A binder for this site on the methyltransferase UbiE, from Methanocorpusculaceae, has to satisfy backbone hydrogen bonds, greasy side chains and charges in a small space. The target presents a strand edge running from Val164 to Arg170, with Val165, Trp167 and Leu169 forming a hydrophobic patch and Lys117, Arg150 and Glu180 lying nearby.

Target sequence: MGWQADYQMRGPRWAGHAYLLPEISEDALILETGCGNGKTLRSLGQNAVGIDISSAAVQLAGPSALVGDVRHLPFKDSVFDIIFCWHVLGHLFFKERKTAADEMLRVLKPGGVLYFKDFSGNDFRYGKGTEVEPSSFLRGDGIVTHYFEREELISHFGPSDISVVSWDLRIKGVNNHREEILLSHKKNQY

Starting binder, a 65-residue minibinder: MITEEFIKAFVKEKFGNDIKIEKVEKLSDNKFDVYFKTKEGDDADVLIYIENYVLVPPFLLPVKR

Here is the predicted structure of the unmutated complex.
Amino acid sequence: MGWQADYQMRGPRWAGHAYLLPEISEDALILETGCGNGKTLRSLGQNAVGIDISSAAVQLAGPSALVGDVRHLPFKDSVFDIIFCWHVLGHLFFKERKTAADEMLRVLKPGGVLYFKDFSGNDFRYGKGTEVEPSSFLRGDGIVTHYFEREELISHFGPSDISVVSWDLRIKGVNNHREEILLSHKKNQY
Amino acid sequence: MITEEFIKAFVKEKFGNDIKIEKVEKLSDNKFDVYFKTKEGDDADVLIYIENYVLVPPFLLPVKR
Repeated sequence: MGWQADYQMRGPRWAGHAYLLPEISEDALILETGCGNGKTLRSLGQNAVGIDISSAAVQLAGPSALVGDVRHLPFKDSVFDIIFCWHVLGHLFFKERKTAADEMLRVLKPGGVLYFKDFSGNDFRYGKGTEVEPSSFLRGDGIVTHYFEREELISHFGPSDISVVSWDLRIKGVNNHREEILLSHKKNQY
Repeated sequence: MITEEFIKAFVKEKFGNDIKIEKVEKLSDNKFDVYFKTKEGDDADVLIYIENYVLVPPFLLPVKR
């Protein structure tokens, strides 16, 4: 047995899980777009700033978070060493996704890295609801969800490292296939 | 190489820190099957595929201090 319950209880909140992430310098200036109530933000260190459109979420996230719109970031050019954009762009329409990507690239330092994650077109929820633009679906909860492909991401961010992670959860004979597409983009020094 | 530690962290991120992982089975360099009990006591597994040439670690949860 190659695991123990003790390891599981020490999950991503412990130094042991640092092996699974790149070493993040204590000096790195980090932006988390779509920080919500600050769950991830609190784990990013003293130099992390969160931004979210929801003032209620920002109140819960604490003093490192600001109310703001990823399409109009309230920061100067070339401020951040690292930007996290996880499950943010999928709630925007195409022109807004392009605007947001341009804003994130603007505030990213030359040589800085942007990390993107959202659902791919192979996720089992693709196609559920009413298609309101290509690969974007409106569901009964009033939420629009867009599903991403490699070509679109390259059009937004330029040449990047792109990968796919999928998982099939199987309980009581039910199988749900989830798939995320991930991007790592290093901004050119010029 | 994707480690068993990474796979356990991945499963806890997706399904909660309080699940009890019973077994991690490596099917290939990119494919893992993880068996656990839900809070209700039901047997479950998750079959995970990760594209091996893309840097999975840079896309995982931030480091806890």

The binder pairs its third strand with that edge and lays Phe10 and Phe15, from its first helix, on the patch. Each trial edits the template, meaning the best design so far. All structures and changes in binding described here are predictions, not measurements.

Trial 1, E5M, leaves predicted binding about the same. The binder's Glu5, in the first helix, only grazes the target's Gly16 and His17. The pose shifts and methionine finds no lasting partner, so little is lost or gained.

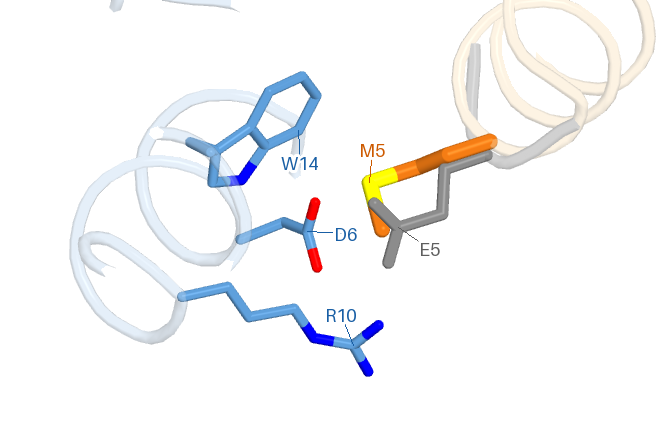
E5M near the target's Asp6, Arg10 and Trp14, with the old binder laid onto the new pose, the old side chain gray, the new one orange and target residues blue. These views use one predicted model apiece and draw its polar contacts as dashes; a bond that most other predictions lack is treated as absent in the text.

Trial 2 combines K14N, D43E and P58V and comes out behind in the prediction. In the first helix, Asn14 still rests on the target's Trp167 but cannot make lysine's salt bridge to Glu180. That loss may outweigh escaping the like charge of the target's Lys117. The binder's Glu43 and Val58 make only glancing contacts, and the pose moves, so the cause is uncertain.

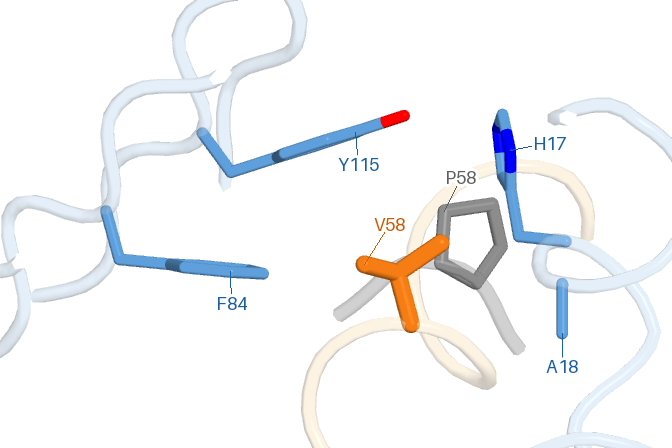
P58V near the target's His17, Ala18, Phe84 and Tyr115, with the old binder laid onto the new pose.

Trial 3, with L47T, P57K and V63A, is a predicted gain and becomes the template. On the pairing strand, Thr47 keeps the backbone bond to the target's Asp168 and adds a hydrogen bond to Arg170, plausibly suiting these charged neighbors better than leucine. Lys57 gives up proline's packing on the target's Leu21, and position 63 stays unengaged. In the shifted pose, the second helix gains packing on the target's Asp161, Ser163 and Val165, while the binder's Asp33 loses its salt bridge to Arg170. No single edit can take the credit.

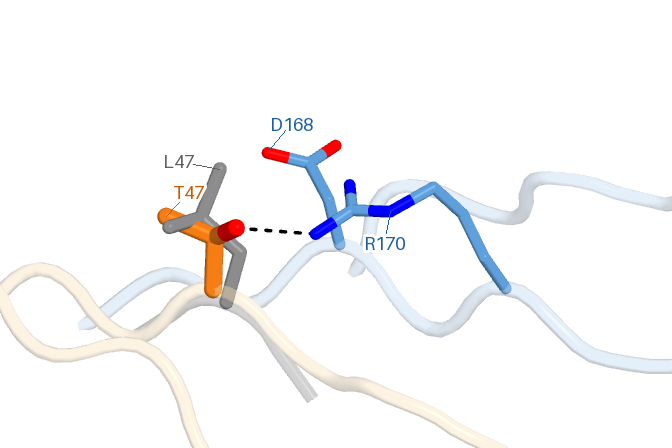
L47T beside the target's Asp168 and Arg170.

Trial 4 makes L55V, P58A and K64R, with no clear predicted change. The smaller second-helix residues lose packing, Val55 on the target's Ile162 and Ala58 on Pro22 and largely on Tyr115. The binder's Phe59 reaches the target's Leu183 as the pose shifts, perhaps compensating. Arg64, like lysine, has no steady partner.

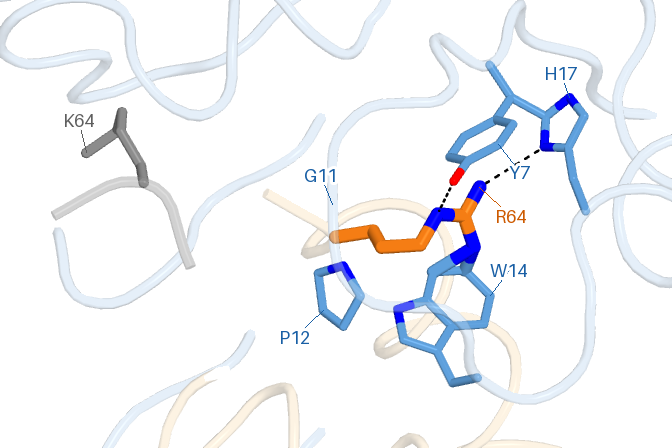
K64R near the target's Tyr7, Trp14 and His17, with the old binder laid onto the new pose.

In trial 5, K64L is computed to be neutral. Neither lysine nor leucine at this tail position holds onto the target, although the pose moves and the binder's Asp42 slips off the target's Ile171.

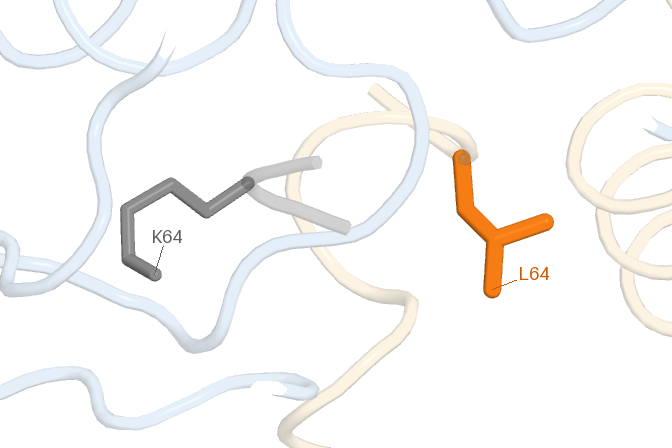
K64L with the old binder laid onto the new pose and no target residue close enough to draw.

Trial 6, with F10N, L55Y and R65L, is a far poorer predicted binder. No reliable pose emerges, so only the old contacts can be read. The binder's Phe10 covers the target's Val165 and Trp167, a job that small, polar asparagine probably cannot do. Tyrosine might also crowd the place where Leu55 meets the target's Asp161 to Ser163. Arg65 has no steady contact to lose.

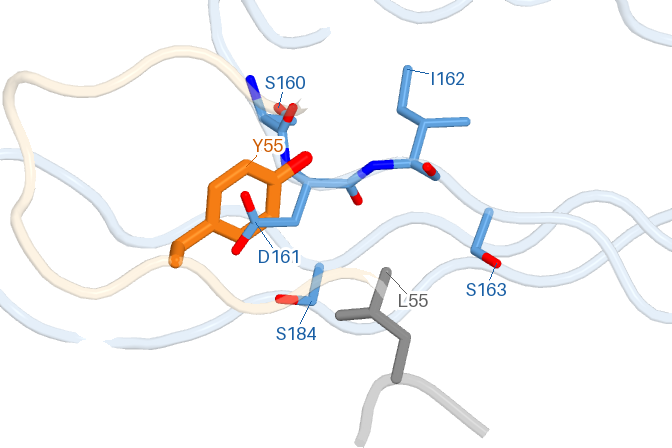
L55Y near the target's Asp161, Ile162 and Ser163, with the variant laid onto the earlier design's pose.

Trial 7 brings E13D, K39P and P58Q, which together are predicted to stabilize the complex and are carried forward. Positions 13 and 39 both go from idle to engaged: Asp13 hydrogen-bonds to the target's backbone from Trp14 to Gly16, and the ring of Pro39 packs on its Trp3, as does the binder's Phe15. Gln58 adds a hydrogen bond to the target's Tyr115, which proline cannot offer. Some packing on the target's Val165 and Ile171 is lost, but the broader interface apparently makes up for it.

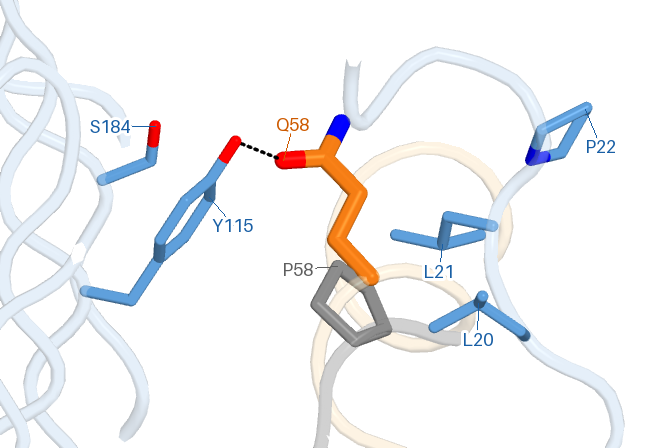
P58Q near the target's Pro22 and Tyr115.

Trial 8, with G16F, Q58L and P62Y, is computed to be unfavorable. Leu58 cannot keep the hydrogen bond to the target's Tyr115, and Phe16 finds no partner while removing a glycine that may help its loop turn. Tyr62 trades the target's Tyr19 and Leu20 for Ile24, Phe84 and Trp86. The shifted pose also loses contacts with the target's Arg13 and Trp3, which the new aromatic packing evidently does not repay.

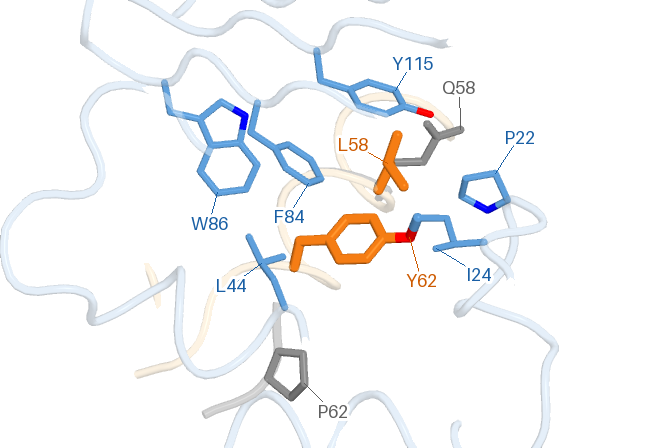
P62Y and Q58L near the target's Ile24, Phe84, Trp86 and Tyr115, with the old binder laid onto the new pose.

For trial 9, A9K, K12S and D43E, the prediction is level with the template. Lys9 in the first helix reaches the target's Tyr19 without evident benefit, while the binder's positions 12 and 43 stay on the fringe.

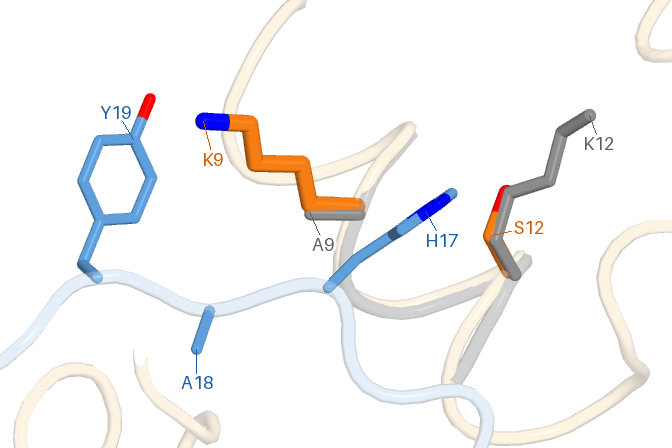
A9K and K12S near the target's His17, Ala18 and Tyr19.

Trial 10, N17D, makes no real predicted difference. This loop position only brushes the target's Ala15 before and after, and the new charge finds no partner. The binder's Leu60 picks up packing on the target's Tyr19.

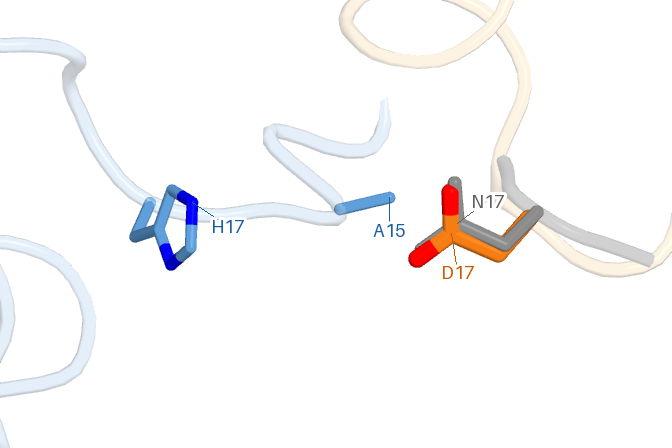
N17D near the target's Ala15 and His17.

Trial 11, V56I, comes out ahead in the prediction and is the new template. Val56 in the second helix falls just short of the target's Val164, Val165 and Leu182. Isoleucine, one carbon larger, packs on Val165, probably filling a hydrophobic gap. The effect may be partly indirect, since the first helix also gains packing on the target's Tyr19 and Leu20, while contacts with Arg13, Ile162 and Arg170 lapse.

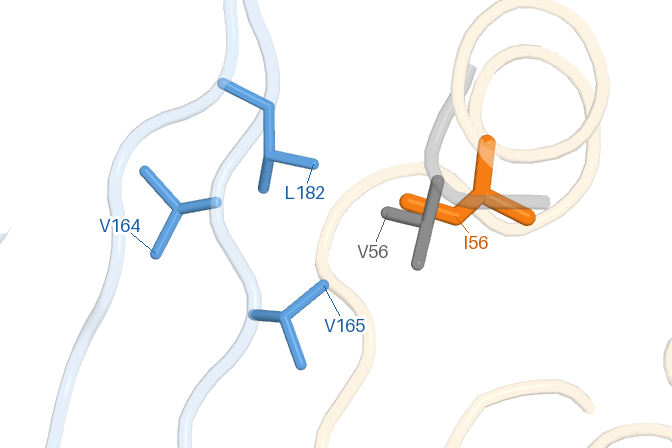
V56I beside the target's Val164, Val165 and Leu182.

Trial 12 applies K14I, E40V and E51L, for a predicted loss. Ile14 packs on the target's Tyr7 and Trp167 but forfeits the Glu180 salt bridge. In the loops, Val40 loses glutamate's hold on the target's Gly2 and Trp3, and Leu51 loses both the Arg150 salt bridge and the hydrogen bonds to Val164. Hydrophobic side chains seem poor substitutes for these polar links, though their separate costs are unknown.

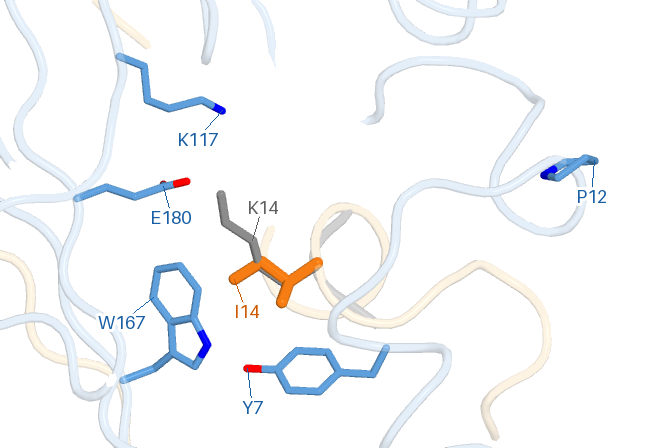
K14I among the target's Tyr7, Lys117, Trp167 and Glu180.

Trial 13, with E40Y, Q58T and R65S, is predicted to destabilize the complex. Tyr40 still packs on the target's Trp3 but drops the hydrogen bond to its backbone. Gln58 in this template bonds to the target's Asp161, and threonine, presumably too short, makes no steady contact. Ser65 lets go of the target's His17.

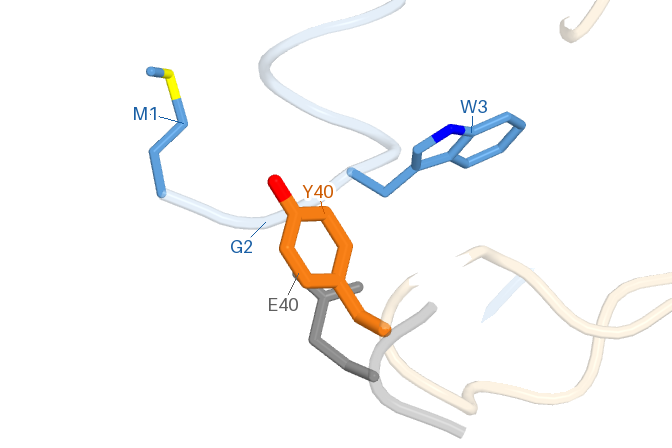
E40Y beside the target's Met1, Gly2 and Trp3.

Trial 14 makes Y49F, E51D and F59I, and predicted binding holds steady. Phe49 keeps the backbone bond to the target's Ser166, which needs no hydroxyl. Asp51 loses the target's Arg150 but retains backbone pairing with Val164, suggesting that the salt bridge is dispensable here. Ile59 stays on the target's Leu182 to Ser184, exchanging Asp161 to Ser163 for Tyr115. A restored salt bridge from the binder's Asp33 to the target's Arg170 may offset some losses.

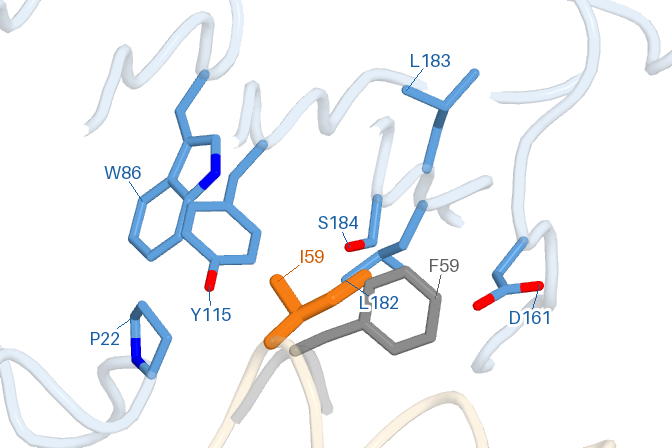
F59I near the target's Tyr115, Leu182, Leu183 and Ser184.

Trial 15, R65Q, is neither a predicted gain nor a loss. The binder's last residue releases the target's His17, so that contact appears to be worth little. By inference, positions 40 and 58 are the likelier causes in trial 13.

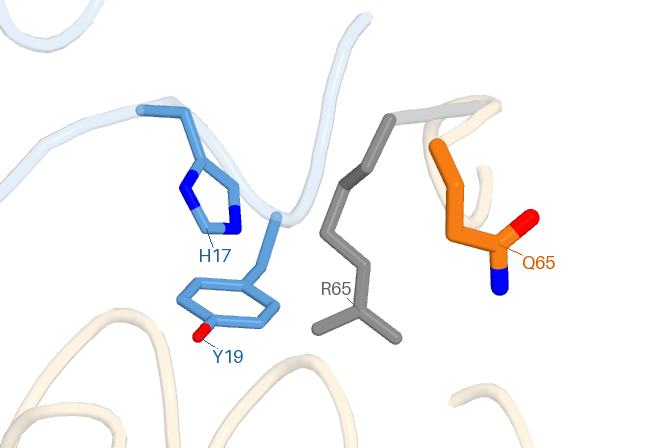
R65Q near the target's His17 and Tyr19.

Trial 16, D33Y, yields a poorer predicted binder. Asp33, on the second strand, only skims the target's Arg170, and tyrosine makes no steady contact. Losing a negative charge near arginine may matter, as may the first helix's lost contacts with the target's Tyr19, Leu20 and Lys39, but the local contacts do not settle it.

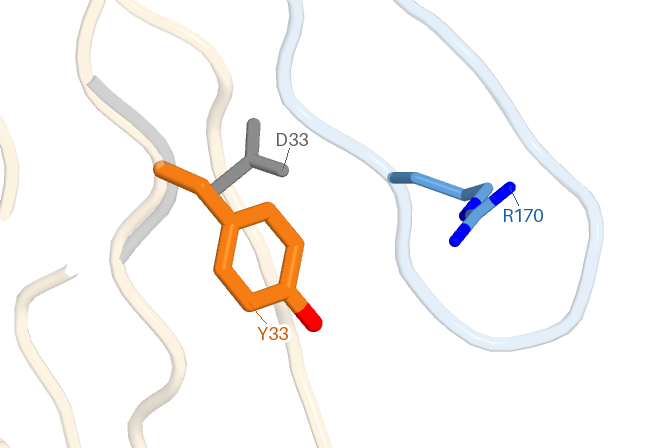
D33Y near the target's Arg170.

Trial 17, with F15W, F59W and L60A, falls far behind in the prediction. Trp15 keeps phenylalanine's packing partners. Trp59, however, leaves the target's Asp161 to Ser163 for Leu21, Trp86 and Lys117, and Ala60 abandons leucine's packing on Leu20, Trp86 and Leu182. Emptying that hydrophobic spot and rearranging the tail is a plausible cause, although crowding by either tryptophan cannot be excluded.

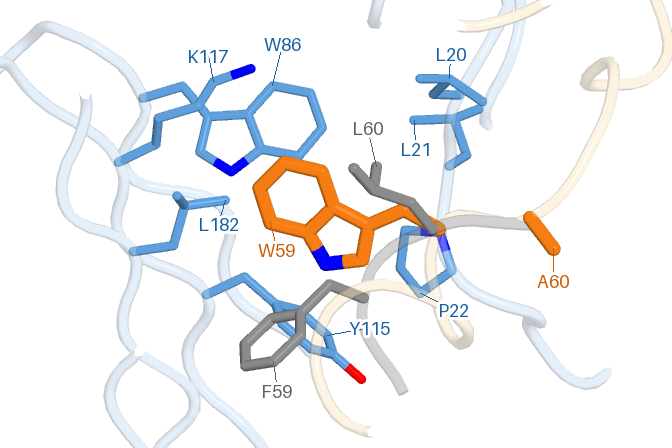
F59W and L60A near the target's Leu20, Trp86, Lys117 and Leu182, with the old binder laid onto the new pose.

The best design is the one from trial 11, carrying E13D, K39P, L47T, V56I, P57K, P58Q and V63A. It is a far better predicted binder than the start, with a confidently modelled interface.

Final sequence: MITEEFIKAFVKDKFGNDIKIEKVEKLSDNKFDVYFKTPEGDDADVTIYIENYVLIKQFLLPAKR

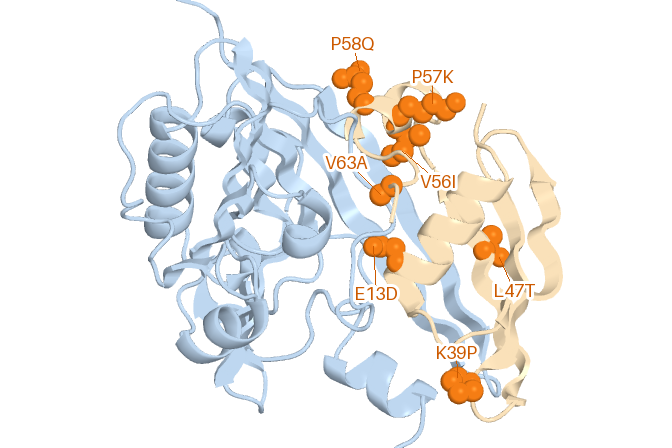
The final complex, with the target pale blue, the binder pale orange and side chains that differ from the start as orange spheres.

The predictions favor a binder that pairs with the target's Val164 to Arg170 edge through positions 45, 47, 49 and 51 and covers the adjoining hydrophobic surface. That means phenylalanines at binder positions 10 and 15 over the target's Trp167, isoleucine at 56 against Val165, leucine at 60 against Leu20, Trp86 and Leu182, and phenylalanine or isoleucine at 59. Ile56 is the only gain isolated by a single edit.

Around this core, the favored designs have Pro39 on the target's Trp3 and polar side chains with partners: Asp13 with the target's Lys39, Lys14 with Glu180, Glu40 with the Trp3 backbone, Asp45 and Thr47 with Arg170, and Gln58 with Asp161 or Tyr115. An acidic residue at 51 goes with intact pairing to the target's Val164. Binder positions 5, 17, 64 and 65 tolerate the single edits tried. The predictions argue against tyrosine at 33 and, on the evidence of combined edits, against shrinking Phe10 or Leu60, adding bulk at 55 or 59, or trading polar links for hydrophobic side chains.